Scientist: The target is a bacterial protein with a fluoroacetyl-CoA-specific thioesterase-like domain. The site spans helices, neighboring strands and loops, and the binder is an antibody Fv, numbered sequentially along each chain.

The target sequence is: MKTESLMPGLTRTQTYETGERMRATQLQSDVFSTPAMIGLMEGTCVRLTEPFLDENEQTVGIHVDVYHTAATKIGQSVTITAELLEVKGNKIRYAVTAKNDSGTQIGHGTHWRAVINTKKFSKE

The starting design is: VH: QVQLVQSGAEVKKPGASVKVSCKASGYTLTNHIMNWMRQAPGQGLEWMGWIFPKADNITYADKFQGRVTFTLDTSISTAYMELSRLRSDDTAVYYCARNEDINAPPYVPVIWGQGTLVTVSS VL: DVVMTQSPLSLPVTLGQPASISCRSSQSLQLGAFLHYLHWYLQKPGQSPQLLIYEASNRFSGVPDRFSGSGSGTDFTLKISRVEAEDVGVYYCMQSLNGKYTFGQGTKLEIK

Backbone model:
């Protein structure tokens, strides 16, 4: 990983359309689920640091600490922002936020990912 | 409007090298991944690798490792691809293609140069 | 290396009719539940390729809504709800897993 280029404050923002695969299955309404929000946050973190990885490296999630603070109806869009907070050895910490179409913040928190070698991890 | 303008067509003999340039107008290349692809006559697209200047990060496709070199001159916003020890099966149109800014989707090539025909013949 | 296989390789279509192109990968292009490393390009005759769909289902800016992408894991589909004359060209799927890209063989769409 290109550690010298992984500066705190790097950000990535991506908007996702929500759909049926993201619905809270325990509810009778079309509500965007917490696991789906976490999945989108994780994906945005992966994309933020992916260009800084060496050949045959990727990140794996190791910790999630987030709050889902407001409901969103399926069919609305969700905008995720990931921010690089720190790099500690082979581990990267991110801040994550989510907003819906109304501009309401619907989630926030932190996430840790570890950098692994894909040939070493998958073969050995 | 961002454009990638490539150098003109080249004819080379087997064993020679070729260096294709790709000039970006209106933008610096520092915050963008630049890809190189090629397409042999009547064939599909083949990815050769990319360079990401912000991280000083370069990835070559395994097939071209040891024969291809990507460089960048940021002062003139120009990327270069040099392919050595040319063979007749290296005859192709060579493309540069830039990803969007690393801060925004999509995270794959979106702006393509016009292509540079390289013909390798004895 | 990830191998990308497209089907069909030649697709003659009547104007106004739907078209569907399949892409299969030798390994999963899905990371987690929602991150897909599969994209679609169109190369019109005499032109450089252009992005249509990124991350399996997201239409790129300016792409008509008659184009849609779907799929997960190893199986992905590009659909055109009603083919127009301007849709003629070669369609490529592309994978971007682990920072290394692979294109499918291409599907040549023609008006019959």
């Amino acid at each position: 990983m290109k550690t010298e280029s992984l500066m705190p404050g790097l950000t990535r923002t991506q908007t996702y359309e929500t759909g049926e695969r993201m619905r809270a299955t325990q509810l009778q309404s079309d509500v965007f689920s917490t696991p789906a929000m976490i999945g989108l946050m994780e994906g945005t973190c992966v994309r933020l640091t992916e260009p800084f990885l060496d050949e045959n490296e990727q990140t794996v999630g190791i910790h999630v600490d987030v709050y889902h603070t407001a409901a969103t109806k399926i069919g609305q869009s969700v905008t995720i922002t990931a921010e690089l907070l720190e790099v500690k050895g082979n581990k990267i910490r991110y801040a994550v936020t989510a907003k819906n179409d109304s501009g309401t913040q619907i989630g926030h928190g932190t996430h840790w990912r570890a950098v692994i070698n894909t040939k070493k991890f998958s073969k050995e | 409007q961002v454009q990638l303008v490539q150098s003109g067509a080249e004819v080379k003999k087997p064993g020679a090298s070729v260096k294709v340039s790709c000039k970006a107008s209106g933008y610096t290349l520092t915050n963008h991944i630049m890809n190189w692809m090629r397409q042999a006559p009547g064939q599909g697209l083949e990815w050769m690798g990319w360079i990401f200047p912000k991280a000083d990060n370069i990835t070559y496709a395994d097939k071209f490792q040891g024969r291809v070199t990507f460089t960048l001159d940021t002062s003139i916003s120009t990327a270069y691809m040099e392919l050595s020890r040319l063979r007749s099966d290296d005859t192709a149109v060579y493309y540069c293609a830039r990803n969007e800014d690393i801060n925004a989707p999509p995270y794959v090539p979106v702006i393509w140069g016009q292509g540079t025909l390289v013909t390798v013949s004895s | 290396d990830v191998v990308m296989t497209q089907s069909p390789l030649s697709l003659p279509v009547t104007l106004g009719q739907p078209a569907s192109i399949s892409c299969r990968s030798s390994q999963s292009l899905q990371l987690g539940a929602f991150l897909h490393y599969l994209h679609w390009y169109l190369q019109k005759p005499g032109q450089s390729p252009q992005l249509l769909i990124y991350e399996a289902s997201n239409r790129f800016s300016g792409v008509p809504d008659r184009f849609s992408g779907s799929g997960s894991g190893t199986d992905f589909t590009l659909k055109i709800s009603r083919v127009e004359a301007e849709d003629v060209g070669v369609y490529y799927c592309m994978q971007s897993l682990n920072g290394k890209y692979t294109f499918g063989q291409g599907t040549k769409l023609e008006i019959k």

Colleague: Every structure and binding outcome here is predicted, and none is measured. At the start, heavy-chain CDR-H2 sits by target P51 and F52, while CDR-H3 runs along the target strand from R12 to Q14. Light-chain CDR-L1 lies across the helical surface around target L40 and R47.

Scientist: What happens with heavy-chain I33F plus light-chain F34Y and L35H?

Colleague: That candidate ranks worse than the start, which remains the parent. In CDR-H1, F33 keeps target P51 and reaches target F52. In CDR-L1, Y34 loses target R21, while H35 gives up target V46, meets L40 and hydrogen-bonds to Y16. The pose shifts and CDR-H2 loses some packing, so the new contacts may come at the expense of the overall fit.

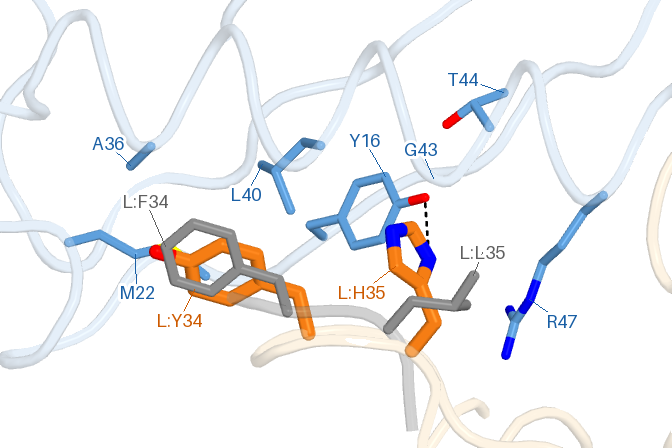
Light-chain F34Y and L35H near target Y16, M22, L40 and R47, with old side chains gray, new ones orange and target residues blue. The close-ups each come from a single predicted structure, whose polar contacts are dashed; some don't hold up in repeat predictions, and the text doesn't count them.

Scientist: How about heavy-chain A104L with light-chain A33L?

Colleague: Computed binding goes up, and this becomes the parent. In CDR-H3, A104 only grazes target T13, and leucine grazes R12 as well. Light-chain position 33, in CDR-L1, keeps its backbone hydrogen bond to target R21. Both leucines offer more nonpolar surface, but the contacts change too little to explain the gain.

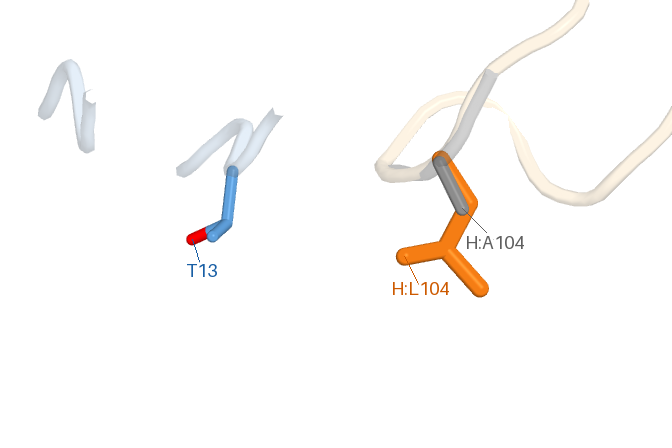
Heavy-chain A104L beside target T13.

Scientist: And heavy-chain N103L with light-chain Y37R?

Colleague: It ranks far worse than the parent. The model cannot place it reliably, so there are no new contacts to read. In the parent, heavy-chain N103 pairs backbone to backbone with target T13, while light-chain Y37 rests against target R47 and E50 and hydrogen-bonds to E50. Arginine would remove that ring and put a positive charge near target R47, a plausible problem, though either mutation could be responsible.

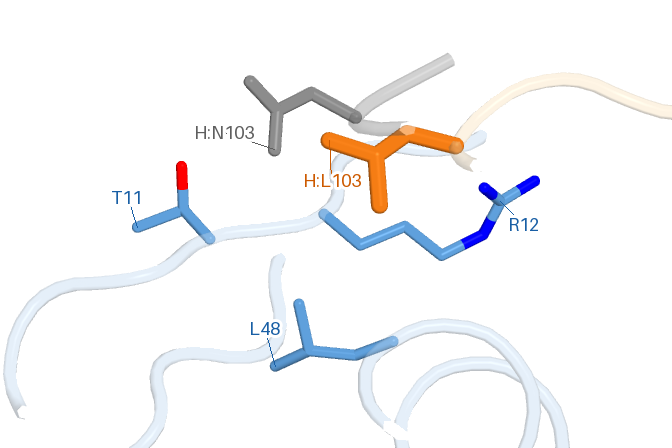
Heavy-chain N103L with target T11, R12 and L48.

Scientist: What do heavy-chain K54L, N103S and Y107L do together?

Colleague: The candidate is more likely to bind, by the model, and all three carry forward. In CDR-H2, L54 keeps the backbone hydrogen bond to target S5 and adds packing against target F52. In CDR-H3, S103 preserves the backbone pairing with target T13. L107 gives up tyrosine's hydrogen bonds to target R12 and R47, but still lies against both and reaches P51, which heavy-chain I102 now touches too. Better nonpolar coverage of target P51 and F52 may explain the gain, though no mutation is isolated.

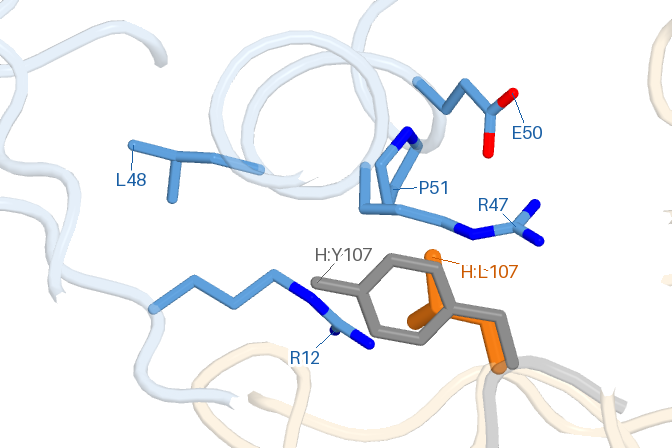
Heavy-chain Y107L among target R12, R47, E50 and P51.

Scientist: What about light-chain F34L and E55L?

Colleague: Computed binding drops sharply, and no dependable pose emerges. In the parent, light-chain F34 covers target M22, A36, G39 and L40. Light-chain E55, in CDR-L2, forms a salt bridge with target R47 and a hydrogen bond with Q14. Leucine can make neither polar interaction and offers less surface than phenylalanine, so both mutations could hurt.

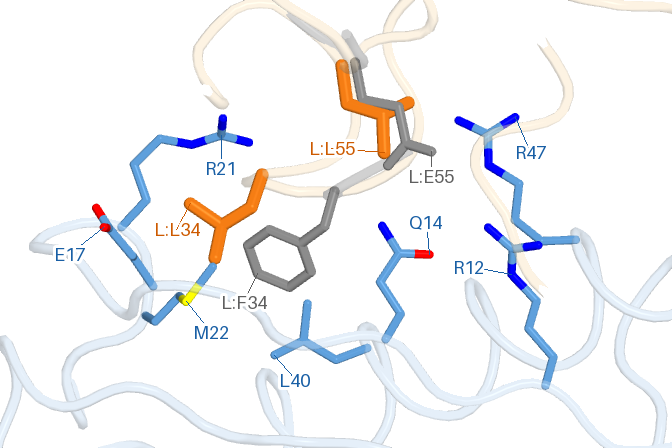
Light-chain F34L and E55L laid onto the parent's pose, near target Q14, M22, L40 and R47.

Scientist: How does heavy-chain I102L with light-chain Y37T fare?

Colleague: It is much less likely to bind, by the model. Heavy-chain L102 retains isoleucine's backbone hydrogen bond to target R12 and its packing against P51 and F52. Light-chain T37, however, loses target E50 and only skims R47, and other light-chain packing on target V46 and R47 disappears. Threonine seems too short to stand in for tyrosine, although the altered branching at heavy-chain 102 could also matter.

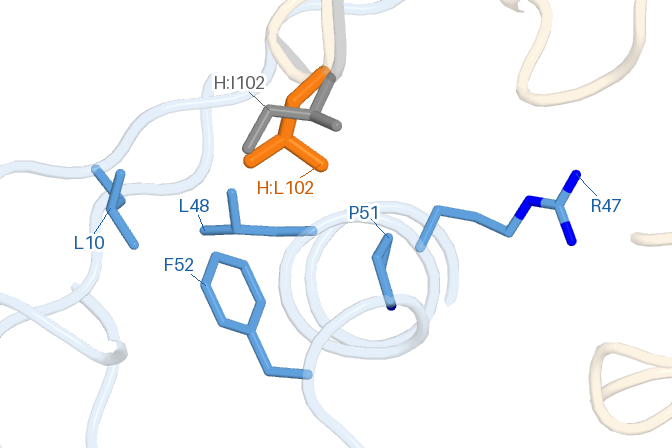
Heavy-chain I102L near target L10, L48, P51 and F52.

Scientist: Suppose the mutations are heavy-chain D56G and L104E, with light-chain F34G?

Colleague: That ranks worse. Heavy-chain position 56, in CDR-H2, hardly meets target K2 either way, and E104 keeps the backbone hydrogen bond that this parent's L104 makes to target R12. The conspicuous change is at light-chain 34, where glycine leaves the ring's nonpolar patch and merely brushes target Y16 and L40. Light-chain L33 picks up target A36, while heavy-chain I33 loses target P51.

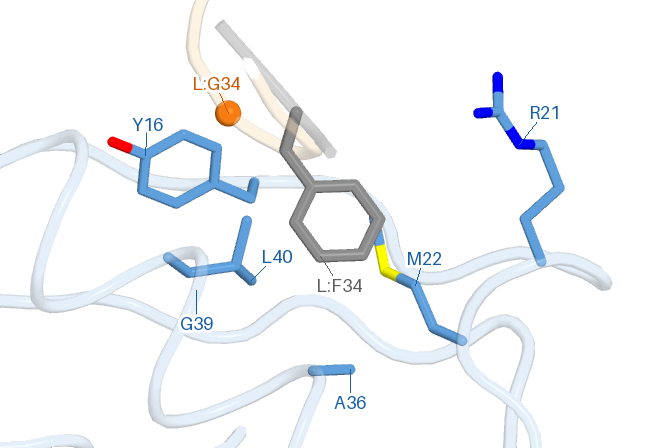
Light-chain F34G with target Y16, M22, A36, G39 and L40.

Scientist: What comes of heavy-chain N57K, E100G and L104S?

Colleague: Computed binding goes down. In CDR-H2, K57 still hydrogen-bonds to the backbone of target P51 and L53, but loses asparagine's packing against target K2. In CDR-H3, S104 keeps the backbone bond to target R12, and position 100 has no steady target contact before or after. Heavy-chain I33 and I102 both lose target P51. Glycine might loosen the loop, but the contacts do not establish that.

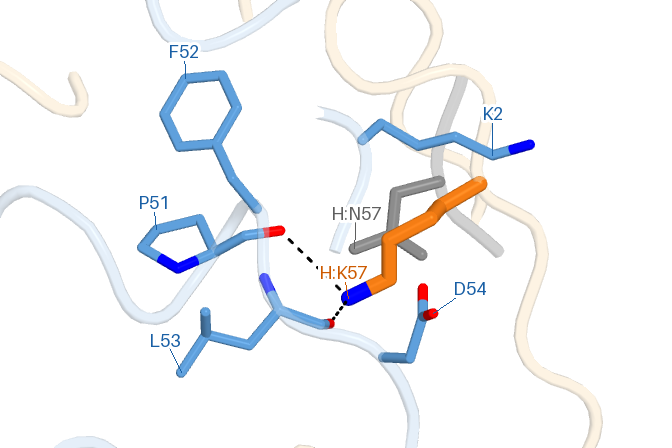
Heavy-chain N57K beside target K2, P51 and L53.

Scientist: And heavy-chain L104E with light-chain F34G, leaving heavy-chain D56 alone?

Colleague: This also ranks worse than the parent, so the decline does not require D56G. Heavy-chain E104 again holds its backbone bond to target R12, while light-chain G34 makes only glancing contact with target Y16, L40 and R47. Light-chain L33 again reaches target A36. The missing ring is the likelier cause, but the glutamate's effect is not separated from it.

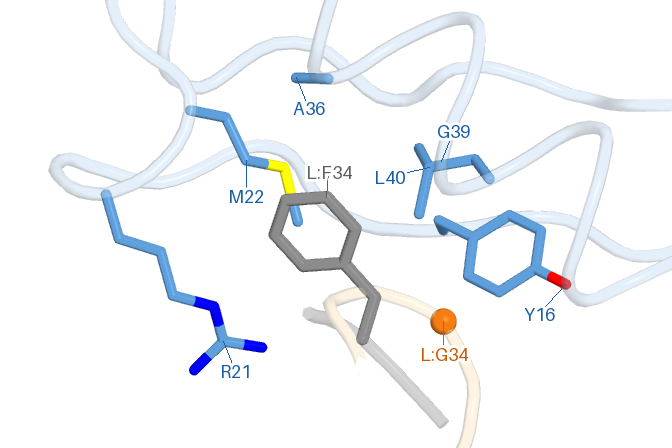
Light-chain F34G near target R21, M22, A36 and L40.

Scientist: What if heavy-chain S103N and light-chain L33A restore those starting residues?

Colleague: By the model, binding becomes less likely. Heavy-chain N103 keeps the pairing with target T13 and even adds a hydrogen bond to the backbone of T11. Light-chain A33 loses leucine's faint touch on target R21. These contacts do not readily explain the result, and they show that an extra hydrogen bond need not mean a better candidate.

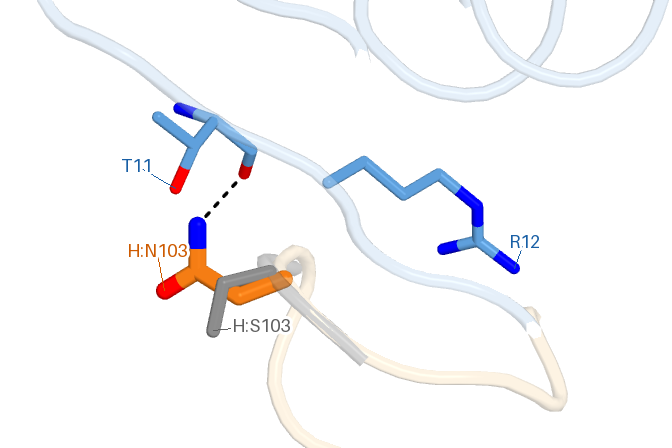
Heavy-chain S103N alongside target T11 and R12.

Scientist: Where do heavy-chain I102W and L104D land?

Colleague: They rank worse than the parent. Heavy-chain W102 keeps target R12 and F52 and reaches L10 and L48, but leaves P51. Heavy-chain D104 loses the backbone bond to target R12, and its neighbor S103 loses the pairing with target T13. The bulky ring, the aspartate or both may pull CDR-H3 out of line with the strand.

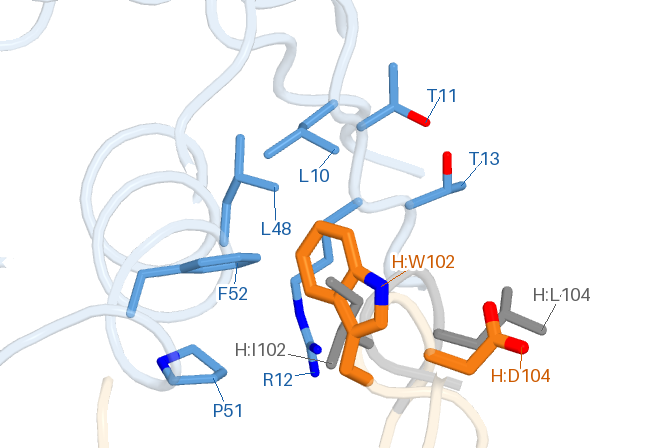
Heavy-chain I102W and L104D with target L10, R12, T13, L48, P51 and F52.

Scientist: How about heavy-chain N57K and L104S with light-chain H36I?

Colleague: Computed binding is about unchanged, and the parent stays. Heavy-chain K57 keeps the hydrogen bond to target L53 but loses K2 and P51. Heavy-chain S104 and light-chain I36, in CDR-L1, still bond to target R12 and R47 respectively through their own backbones, which may explain their tolerance. Some heavy-chain packing on target P51 goes, while heavy-chain L107 gains target E50. Since the same heavy-chain pair ranks worse alongside E100G, either that glycine is costly or H36I compensates here.

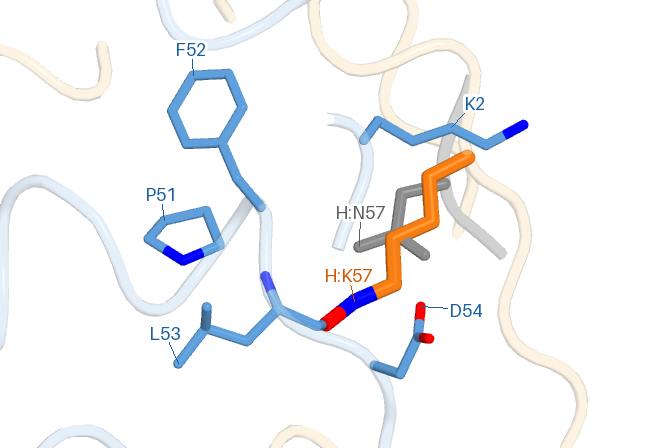
Heavy-chain N57K near target K2, P51, L53 and D54.

Scientist: What is the result of heavy-chain F52L and P105Y with light-chain L35Y?

Colleague: The candidate ranks far worse. In CDR-H2, L52 keeps target P51 but loses the aromatic contact with target F52. In CDR-H3, Y105 meets target Q14 as proline does. Light-chain Y35 gains hydrogen bonds to target Y16 and the T44 backbone but leaves V46, and light-chain N98 loses its bond to target Q58. As with histidine, a polar ring at light-chain 35 may fit the helix less well than leucine, though the heavy-chain mutations could matter as much.

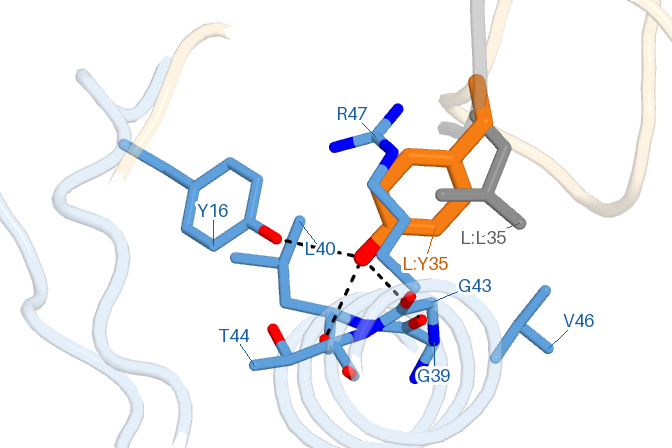
Light-chain L35Y among target Y16, G43, T44, V46 and R47.

Scientist: And heavy-chain S103Y with light-chain F34V?

Colleague: Computed binding falls steeply. Heavy-chain Y103 keeps the pairing with target T13 and adds packing on L10, while heavy-chain I102 loses target P51. Light-chain V34 retains only target L40 from the patch that phenylalanine covers. Lost coverage probably contributes, but the candidates with glycine there suffer less, so size at that position cannot be the whole explanation.

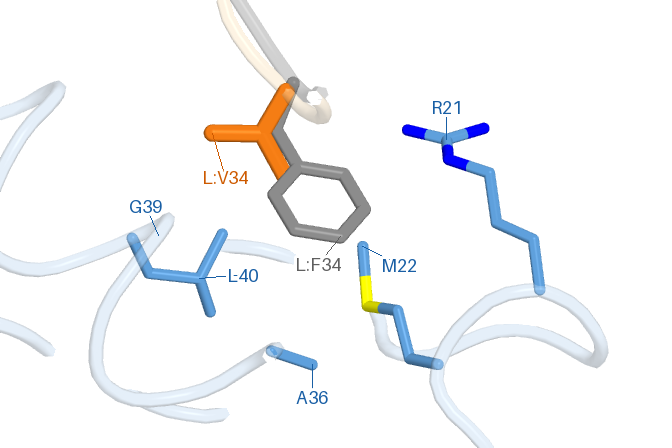
Light-chain F34V with target M22, A36, G39 and L40.

Scientist: What about heavy-chain N57E and I102N with light-chain H36Y?

Colleague: The model makes it far less likely to bind. Heavy-chain E57 loses the hydrogen bonds to the backbone of target P51 and L53, and brings a negative charge close to target D54. Unlike asparagine or lysine, charged glutamate has no side-chain hydrogen to donate. Heavy-chain N102 keeps target R12 and P51 but loses F52, and is polar for that surface. Light-chain Y36 keeps the backbone bond to target R47 and adds a hydrogen bond to R21, apparently too little to compensate.

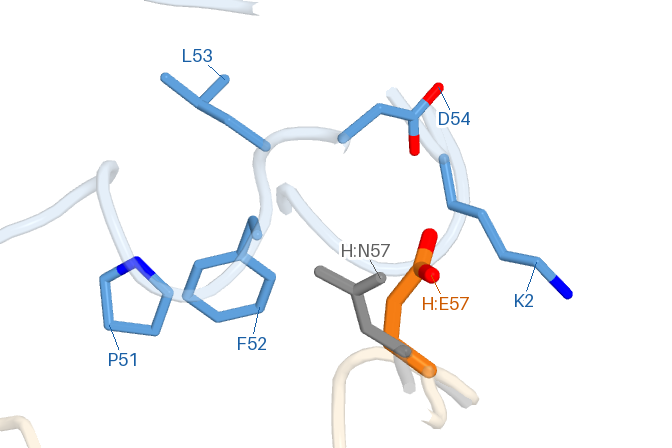
Heavy-chain N57E beside target K2, P51, L53 and D54.

Scientist: Which design is best overall?

Colleague: It is the one carrying heavy-chain K54L, N103S, A104L and Y107L with light-chain A33L. It ranks far better than the start, and its interface is predicted with confidence.

Its sequence is: VH: QVQLVQSGAEVKKPGASVKVSCKASGYTLTNHIMNWMRQAPGQGLEWMGWIFPLADNITYADKFQGRVTFTLDTSISTAYMELSRLRSDDTAVYYCARNEDISLPPLVPVIWGQGTLVTVSS VL: DVVMTQSPLSLPVTLGQPASISCRSSQSLQLGLFLHYLHWYLQKPGQSPQLLIYEASNRFSGVPDRFSGSGSGTDFTLKISRVEAEDVGVYYCMQSLNGKYTFGQGTKLEIK

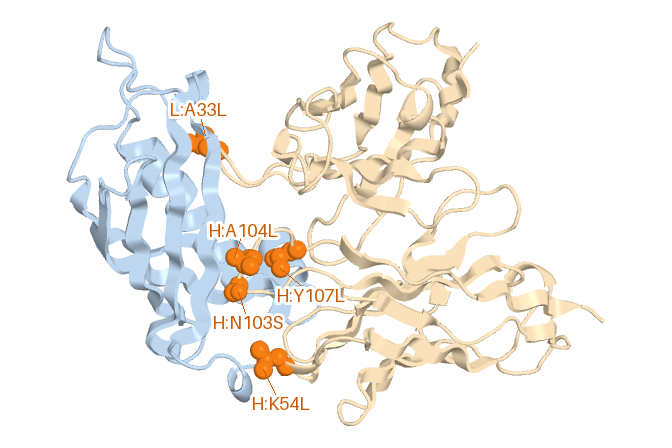
The whole final complex, with the target pale blue, the binder pale orange and side chains that differ from the start as orange spheres.

Scientist: So what does this target want from a binder?

Colleague: With mutations arriving in groups, each preference is an inference. On the heavy chain, the predictions favor nonpolar side chains around target P51 and F52, supplied by heavy-chain I33, F52, L54, I102 and L107. They also favor a hydrogen-bond donor at heavy-chain 57, and a CDR-H3 whose backbone at 102 to 104 stays bonded to target R12 and T13.

On the light chain, they favor phenylalanine at 34 over target M22 and L40, leucine at 35 against target V46, tyrosine at 37 reaching target E50, and glutamate at 55 pairing with target R47. They disfavor candidates that shrink light-chain 34 or 37, put polar rings at light-chain 35, bring an acid near target D54, or gain new contacts while breaking the CDR-H3 backbone pairing.